Client: What surface does this antibody Fv cover?

Consultant: A glutamate-rich patch of helix and loops on a NUDIX domain-containing protein from Chloroflexota. Every structure and binding verdict here is predicted, not measured.

Client: The target is: MNRIRPISICVFKNNNHILVFEGHDTVRNETYYRPLGGGIEFGESGEVAIRREIMEELHTEIEELKYLGFLENIFVHNGKAGHEIVMVYDGVLTESTLYEQAEMEVEEANGERIRVVWRKLDDFEEGKSILYPKGLIELLV

The starting Fv is: VH: QVQLVQSGAEVKKPGASVKVSCKASGYTFTKYYMHWVRQAPGQGLEWMGYIKPENGKTKYNEKFKGKATMTSDTSASTAYMELSSLRSDDTAVYYCARSRRLRPGIMDYWGQGTTVTVSS VL: DIVMTQSPSTLSASVGDRVTITCKASQSIHTFLAWYQQKPGKAPKLLISDASTLQSGVPSRFSGSGSGTEFTLTISSLQPDDFATYFCQQILMPPWTFGQGTKLEIK

Co-folded model of the target and the binder:
Amino acid sequence: MNRIRPISICVFKNNNHILVFEGHDTVRNETYYRPLGGGIEFGESGEVAIRREIMEELHTEIEELKYLGFLENIFVHNGKAGHEIVMVYDGVLTESTLYEQAEMEVEEANGERIRVVWRKLDDFEEGKSILYPKGLIELLV
Amino acid sequence: QVQLVQSGAEVKKPGASVKVSCKASGYTFTKYYMHWVRQAPGQGLEWMGYIKPENGKTKYNEKFKGKATMTSDTSASTAYMELSSLRSDDTAVYYCARSRRLRPGIMDYWGQGTTVTVSS
Amino acid sequence: DIVMTQSPSTLSASVGDRVTITCKASQSIHTFLAWYQQKPGKAPKLLISDASTLQSGVPSRFSGSGSGTEFTLTISSLQPDDFATYFCQQILMPPWTFGQGTKLEIK
Repeated sequence: MNRIRPISICVFKNNNHILVFEGHDTVRNETYYRPLGGGIEFGESGEVAIRREIMEELHTEIEELKYLGFLENIFVHNGKAGHEIVMVYDGVLTESTLYEQAEMEVEEANGERIRVVWRKLDDFEEGKSILYPKGLIELLV
Repeated sequence: QVQLVQSGAEVKKPGASVKVSCKASGYTFTKYYMHWVRQAPGQGLEWMGYIKPENGKTKYNEKFKGKATMTSDTSASTAYMELSSLRSDDTAVYYCARSRRLRPGIMDYWGQGTTVTVSS
Repeated sequence: DIVMTQSPSTLSASVGDRVTITCKASQSIHTFLAWYQQKPGKAPKLLISDASTLQSGVPSRFSGSGSGTEFTLTISSLQPDDFATYFCQQILMPPWTFGQGTKLEIK
């Protein structure tokens, strides 16, 4: 059954870079990027959900959390249709050493390991790399 | 060898304040968080908050905002907690406990506890 | 706040018994759970982190398991030194909340 999923994401900035996970679409043979976050569970606010997701993935807290707005993310991934309502936040990671690592590997709640990297905003603005959800750049500028 | 040594027991009257100390040794004080946890007589454990000795920033359990003030002195490797406007229901054993900066909920070493008794 | 509920509140057992203490979270905490032992008049001591990771120096008769909302601490062969109160704690998000404790009494 196809469902519209509510999710929260948080953008962490490091000068002109943002923290994103690296995903792959095996049908299109494409690499794409998205800020960290995940599904909002029943009974959670978007803010609680993003704080929980970041603790699960990066083991640290968020300071200065600010709601930026929402985006609709309608896509096909590995040949399957997806539809998300995305609450978008801005924030600062409490653990400063995470800003010093060029990349890291994190484990999702489902046990999947993913690559997380700092990427230049310019790469996304210039179309050199694919950033989801569509419209995210406009919320950051 | 990691060790947290707390100041001695205190007996106070209602309305007074008390400052409990926790001296750390055997590790780099500024690389860990210091938590405070209370245990009322015959009761369980209740997290009060932490301080980051690295920069002095604190986070409090909402229940203890305005009651507890956490500070540290990095030159003495010592954390402090002051309780203000004491009431009889502040009678408890107060523990300091350290955690790593990542996974800050895991309290791997504890002080011996400081008993604070508030009675008229 | 995530509420942690332990059972039983008191457990009586003999030396050599296998004992199990349970801890339930009010919402999923995945494997973000710790167990502590507290002997009378002493500070808590960390036994297990991340539901099942034994702290260095803890006897191997202690083990932890579970994920989501239900967790167990097992002592495979109870020793006299194991008389204590045991607490679970969720380690996912502040405020870091503890269960109410399980007092283990040795017959």

Consultant: Numbering is sequential along each chain, and residues not marked heavy-chain or light-chain are the target's.

Client: Heavy-chain Tyr50 hydrogen-bonds to Glu61; light-chain His30 bonds to Glu56 and touches Ala109. Is heavy-chain Tyr50→Lys with light-chain His30→Tyr enhancing, neutral or detrimental?

Consultant: Severely detrimental, by prediction. No reliable pose emerges, so contacts cannot explain why.

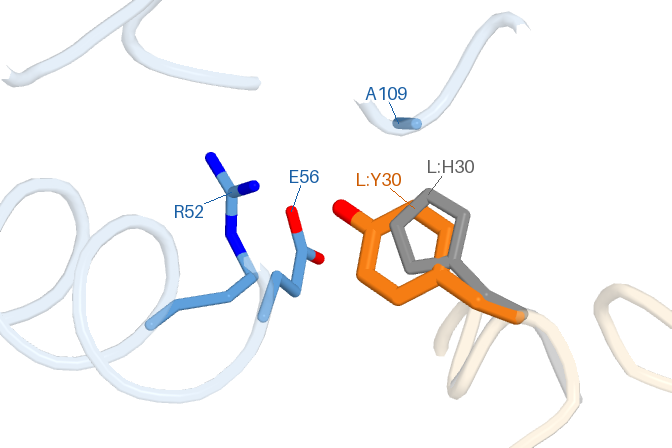
Light-chain His30→Tyr on the earlier pose, old side chain gray and new orange, with target Arg52, Glu56 and Ala109 blue. Only one of the repeated predictions is pictured each time, with dashes for its possible hydrogen bonds; the text counts only contacts that most of the models share.

Client: Heavy-chain Arg101 salt-bridges Glu95, and heavy-chain Leu102 touches His59 and Glu95. If I introduce Arg101→Ser and Leu102→Met, does binding go down?

Consultant: No, predicted binding goes up, making this the running best. Serine hydrogen-bonds to Glu95 and methionine rests against it, while heavy-chain Lys52 leaves Thr94. Glu95 apparently needs no positive partner.

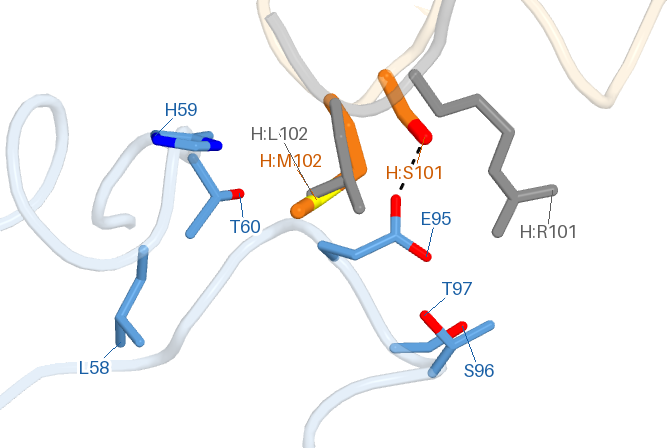
Heavy-chain Arg101→Ser and Leu102→Met near target His59, Thr60 and Glu95.

Client: Do heavy-chain Tyr33→Phe and light-chain His30→Tyr, Phe32→Tyr and Trp96→Arg together weaken or strengthen binding? The old tyrosine grazes Glu61 and Thr94, histidine bonds to Glu56, phenylalanine touches Glu56 and His59, and tryptophan brushes Met55 and Glu61.

Consultant: They greatly strengthen predicted binding, and all four stay. The pose shifts: heavy-chain Phe33 meets Thr94, light-chain Tyr30 hydrogen-bonds to Glu44 and lies against Val48 and Arg52, and light-chain Tyr32 covers Met55. Light-chain Arg96 salt-bridges Glu61, while heavy-chain Tyr50 switches from Glu61 to Glu63. The new charge pair plausibly helps, but no replacement is isolated.

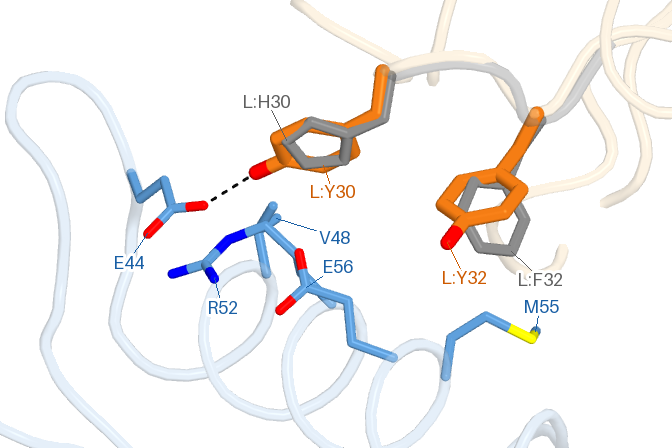
Light-chain His30→Tyr and Phe32→Tyr on the new pose, near target Glu44, Val48, Arg52 and Met55.

Client: Light-chain Tyr30 contacts Glu44, Val48 and Arg52; light-chain Met93 touches Arg51. Does Tyr30→Arg with Met93→Gln hurt binding?

Consultant: Yes, it badly hurts modelled binding, leaving no dependable pose. Arg52 might repel the incoming arginine.

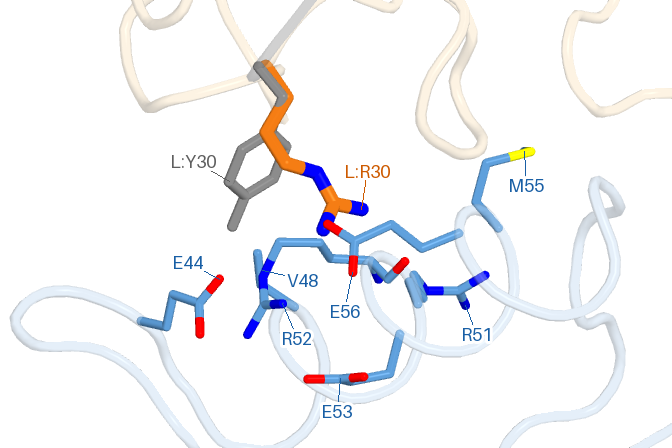
Light-chain Tyr30→Arg on the earlier pose, near target Glu44, Val48 and Arg52.

Client: Heavy-chain Lys52 salt-bridges Glu63; heavy-chain Pro104 touches Glu61 and Thr94. True or false: the Lys52→Tyr, Pro104→Leu mutant would outperform the running best.

Consultant: False, it is predicted to underperform badly, and its placement is uncertain. Losing either the charge pair or proline's backbone constraint could be responsible.

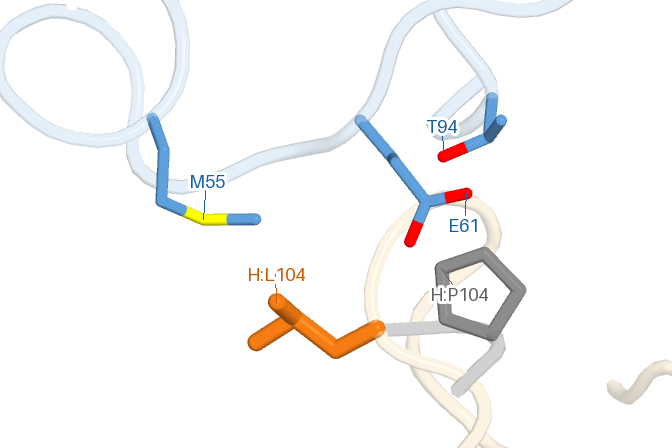
Heavy-chain Pro104→Leu on the earlier pose, near target Met55, Glu61 and Thr94.

Client: How would you classify heavy-chain Tyr50→Asn with Pro104→Tyr? The old tyrosine bonds to Glu63, and the proline touches Glu61 and Thr94.

Consultant: Strongly detrimental to computed affinity, with no trustworthy pose. Asparagine may be too short to reach Glu63.

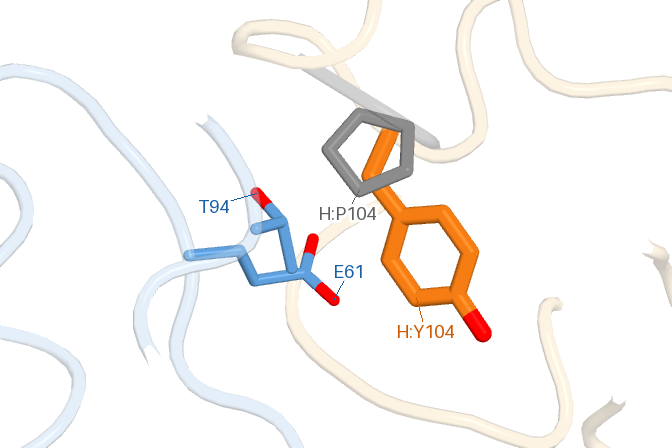
Heavy-chain Pro104→Tyr on the earlier pose, near target Glu61 and Thr94.

Client: Heavy-chain Met102 contacts His59, Thr60 and Glu95; light-chain Thr31 has no lasting partner. With Met102→Asn and Thr31→Lys, does binding drop?

Consultant: No, it is predicted to rise, and this becomes the running best. Asparagine hydrogen-bonds to His59's backbone, pairs backbones with Glu61 and still contacts Thr60 and Glu95. Those bonds probably help. The lysine finds no steady partner, though its charge could contribute near this acidic surface.

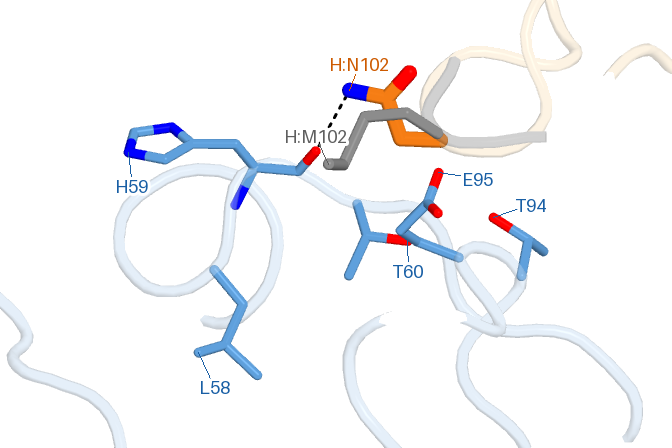
Heavy-chain Met102→Asn near target His59, Thr60 and Glu95.

Client: Does heavy-chain Asn102→Tyr with light-chain Arg96→Tyr weaken or strengthen binding? The asparagine holds that network, and the arginine pairs with Glu61.

Consultant: It weakens predicted binding. Heavy-chain Tyr102 makes backbone bonds but misses His59, and light-chain Tyr96 offers Glu61 a hydrogen bond instead of a salt bridge. Either loss may matter.

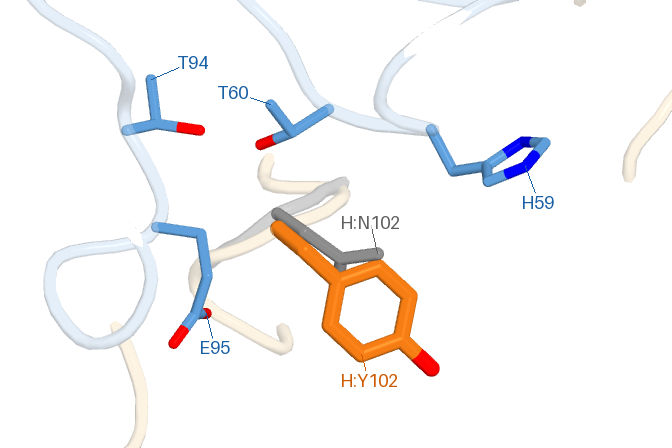
Heavy-chain Asn102→Tyr near target His59, Thr60 and Glu95.

Client: Do light-chain Tyr32→Phe and Arg96→Tyr, replacing partners of Met55 and Glu61 respectively, hurt?

Consultant: Yes, modelled binding suffers. Phenylalanine touches Met55 and Arg52, the new tyrosine hydrogen-bonds to Glu61, and light-chain Tyr30 trades Glu44 for Glu56. Both mutants carrying light-chain Tyr96 fall back, suggesting Glu61 prefers a positive partner.

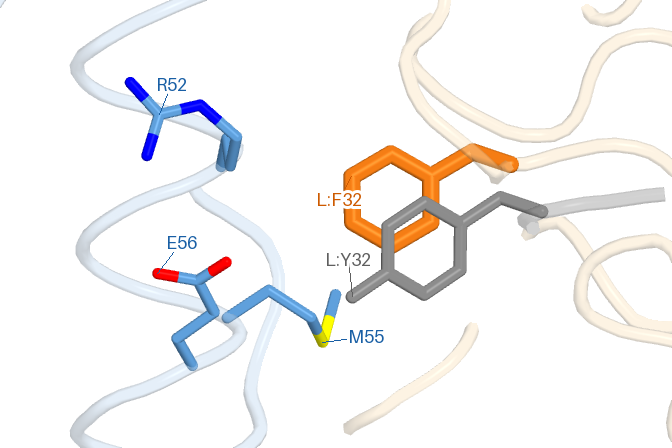
Light-chain Tyr32→Phe near target Arg52, Met55 and Glu56.

Client: Heavy-chain Asn102 bonds to His59, Glu61 and Glu95, and light-chain Tyr30 to Glu44. True or false: Asn102→Thr with Tyr30→His would beat the running best.

Consultant: False, it is expected to trail far behind. Threonine only rests against Glu95, and histidine against Arg52. Losing hydrogen bonds at both sites is the likely cost.

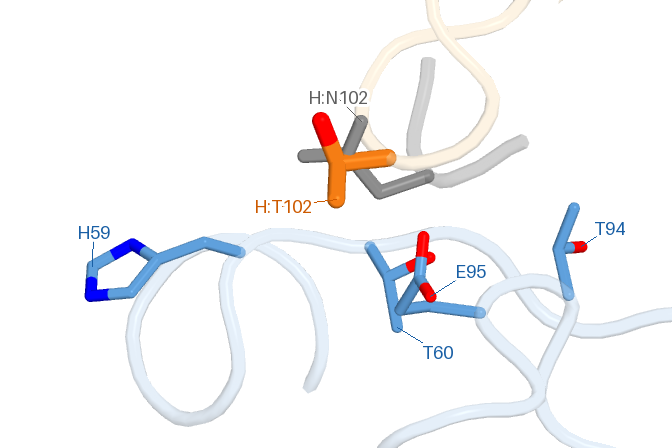
Heavy-chain Asn102→Thr near target His59, Thr60 and Glu95.

Client: Heavy-chain Ser101 bonds to Thr94 and Glu95; light-chain Arg96 pairs with Glu61. Is Ser101→Asp with Arg96→Asn enhancing, neutral or detrimental?

Consultant: Highly detrimental, as modelled. Aspartate keeps the Thr94 bond and reaches Ser96's backbone, but puts negative charge beside Glu95. Asparagine makes no stable contact, and heavy-chain Lys52 loses its Glu63 bridge. Poorer charge matching seems likely.

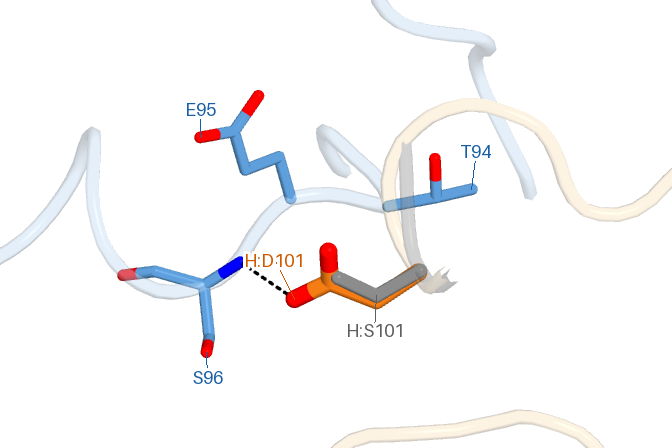
Heavy-chain Ser101→Asp near target Thr94, Glu95 and Ser96.

Client: If I introduce heavy-chain Tyr50→Asn and Pro104→Tyr into this running best, where the originals contact Glu63 and Glu61 respectively, does binding go down?

Consultant: Yes, predicted binding drops sharply again. Tyrosine touches Met55 and Glu61 and adds a backbone bond, but asparagine loses Glu63. The added contacts apparently cannot offset losing that bond or proline's stiffness.

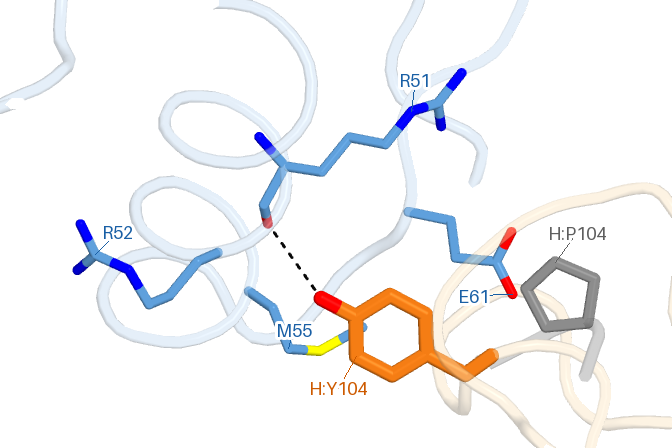
Heavy-chain Pro104→Tyr on the new pose, near target Met55 and Glu61.

Client: Light-chain Leu92 skims Val48 and Glu61; light-chain Met93 touches Arg51. Does Leu92→Asn with Met93→Phe weaken or strengthen binding?

Consultant: It greatly weakens computed binding, and no convincing pose remains. Perhaps a rigid ring fits beside Arg51 less easily than flexible methionine.

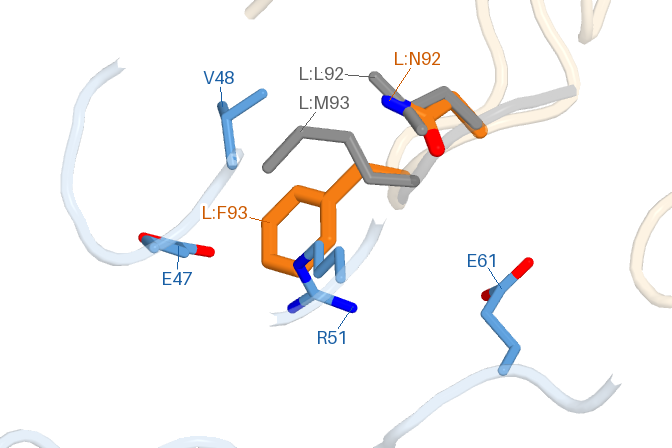
Light-chain Leu92→Asn and Met93→Phe on the earlier pose, near target Val48, Arg51 and Glu61.

Client: Do heavy-chain Phe33→Asn and Ser101→Gly with light-chain Met93→Arg and Arg96→Asn hurt? The heavy-chain originals cover Thr94 and Glu95, the light-chain ones Arg51 and Glu61.

Consultant: Yes, predicted binding suffers heavily. With four replacements and no credible pose, the cause is unresolved.

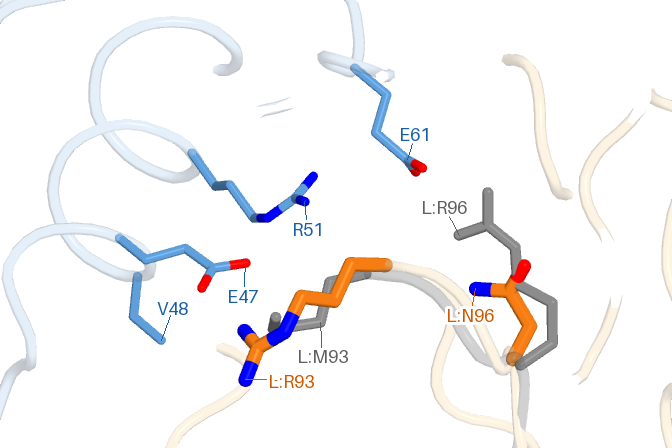
Light-chain Met93→Arg and Arg96→Asn on the earlier pose, near target Arg51 and Glu61.

Client: Which design is best overall?

Consultant: The one carrying heavy-chain Phe33, Ser101 and Asn102 with light-chain Tyr30, Lys31, Tyr32 and Arg96, predicted to bind far better than the start: VH: QVQLVQSGAEVKKPGASVKVSCKASGYTFTKYFMHWVRQAPGQGLEWMGYIKPENGKTKYNEKFKGKATMTSDTSASTAYMELSSLRSDDTAVYYCARSRSNRPGIMDYWGQGTTVTVSS VL: DIVMTQSPSTLSASVGDRVTITCKASQSIYKYLAWYQQKPGKAPKLLISDASTLQSGVPSRFSGSGSGTEFTLTISSLQPDDFATYFCQQILMPPRTFGQGTKLEIK

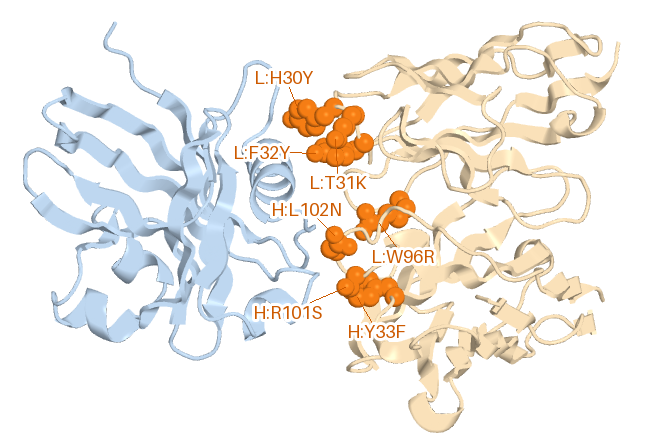
The final complex, target pale blue and binder pale orange, with replaced side chains as orange spheres.

Client: What does this target want?

Consultant: The predictions favor positive charges and hydrogen-bond donors facing its glutamates: light-chain Arg96 at Glu61, heavy-chain Lys52 and Tyr50 at Glu63, light-chain Tyr30 at Glu44, and small, neutral heavy-chain Ser101 at Glu95. They also favor heavy-chain Asn102's amide against His59's backbone, with packing from heavy-chain Phe33 at Thr94, heavy-chain Pro104 at Glu61, light-chain Tyr32 at Met55 and light-chain Met93 at Arg51.

They disfavor removing those salt bridges, shortening the hydrogen-bonding tyrosines, putting an acid beside Glu95, or exchanging the proline for something bulky. Since the replacements come in groups, each single-position preference remains an inference.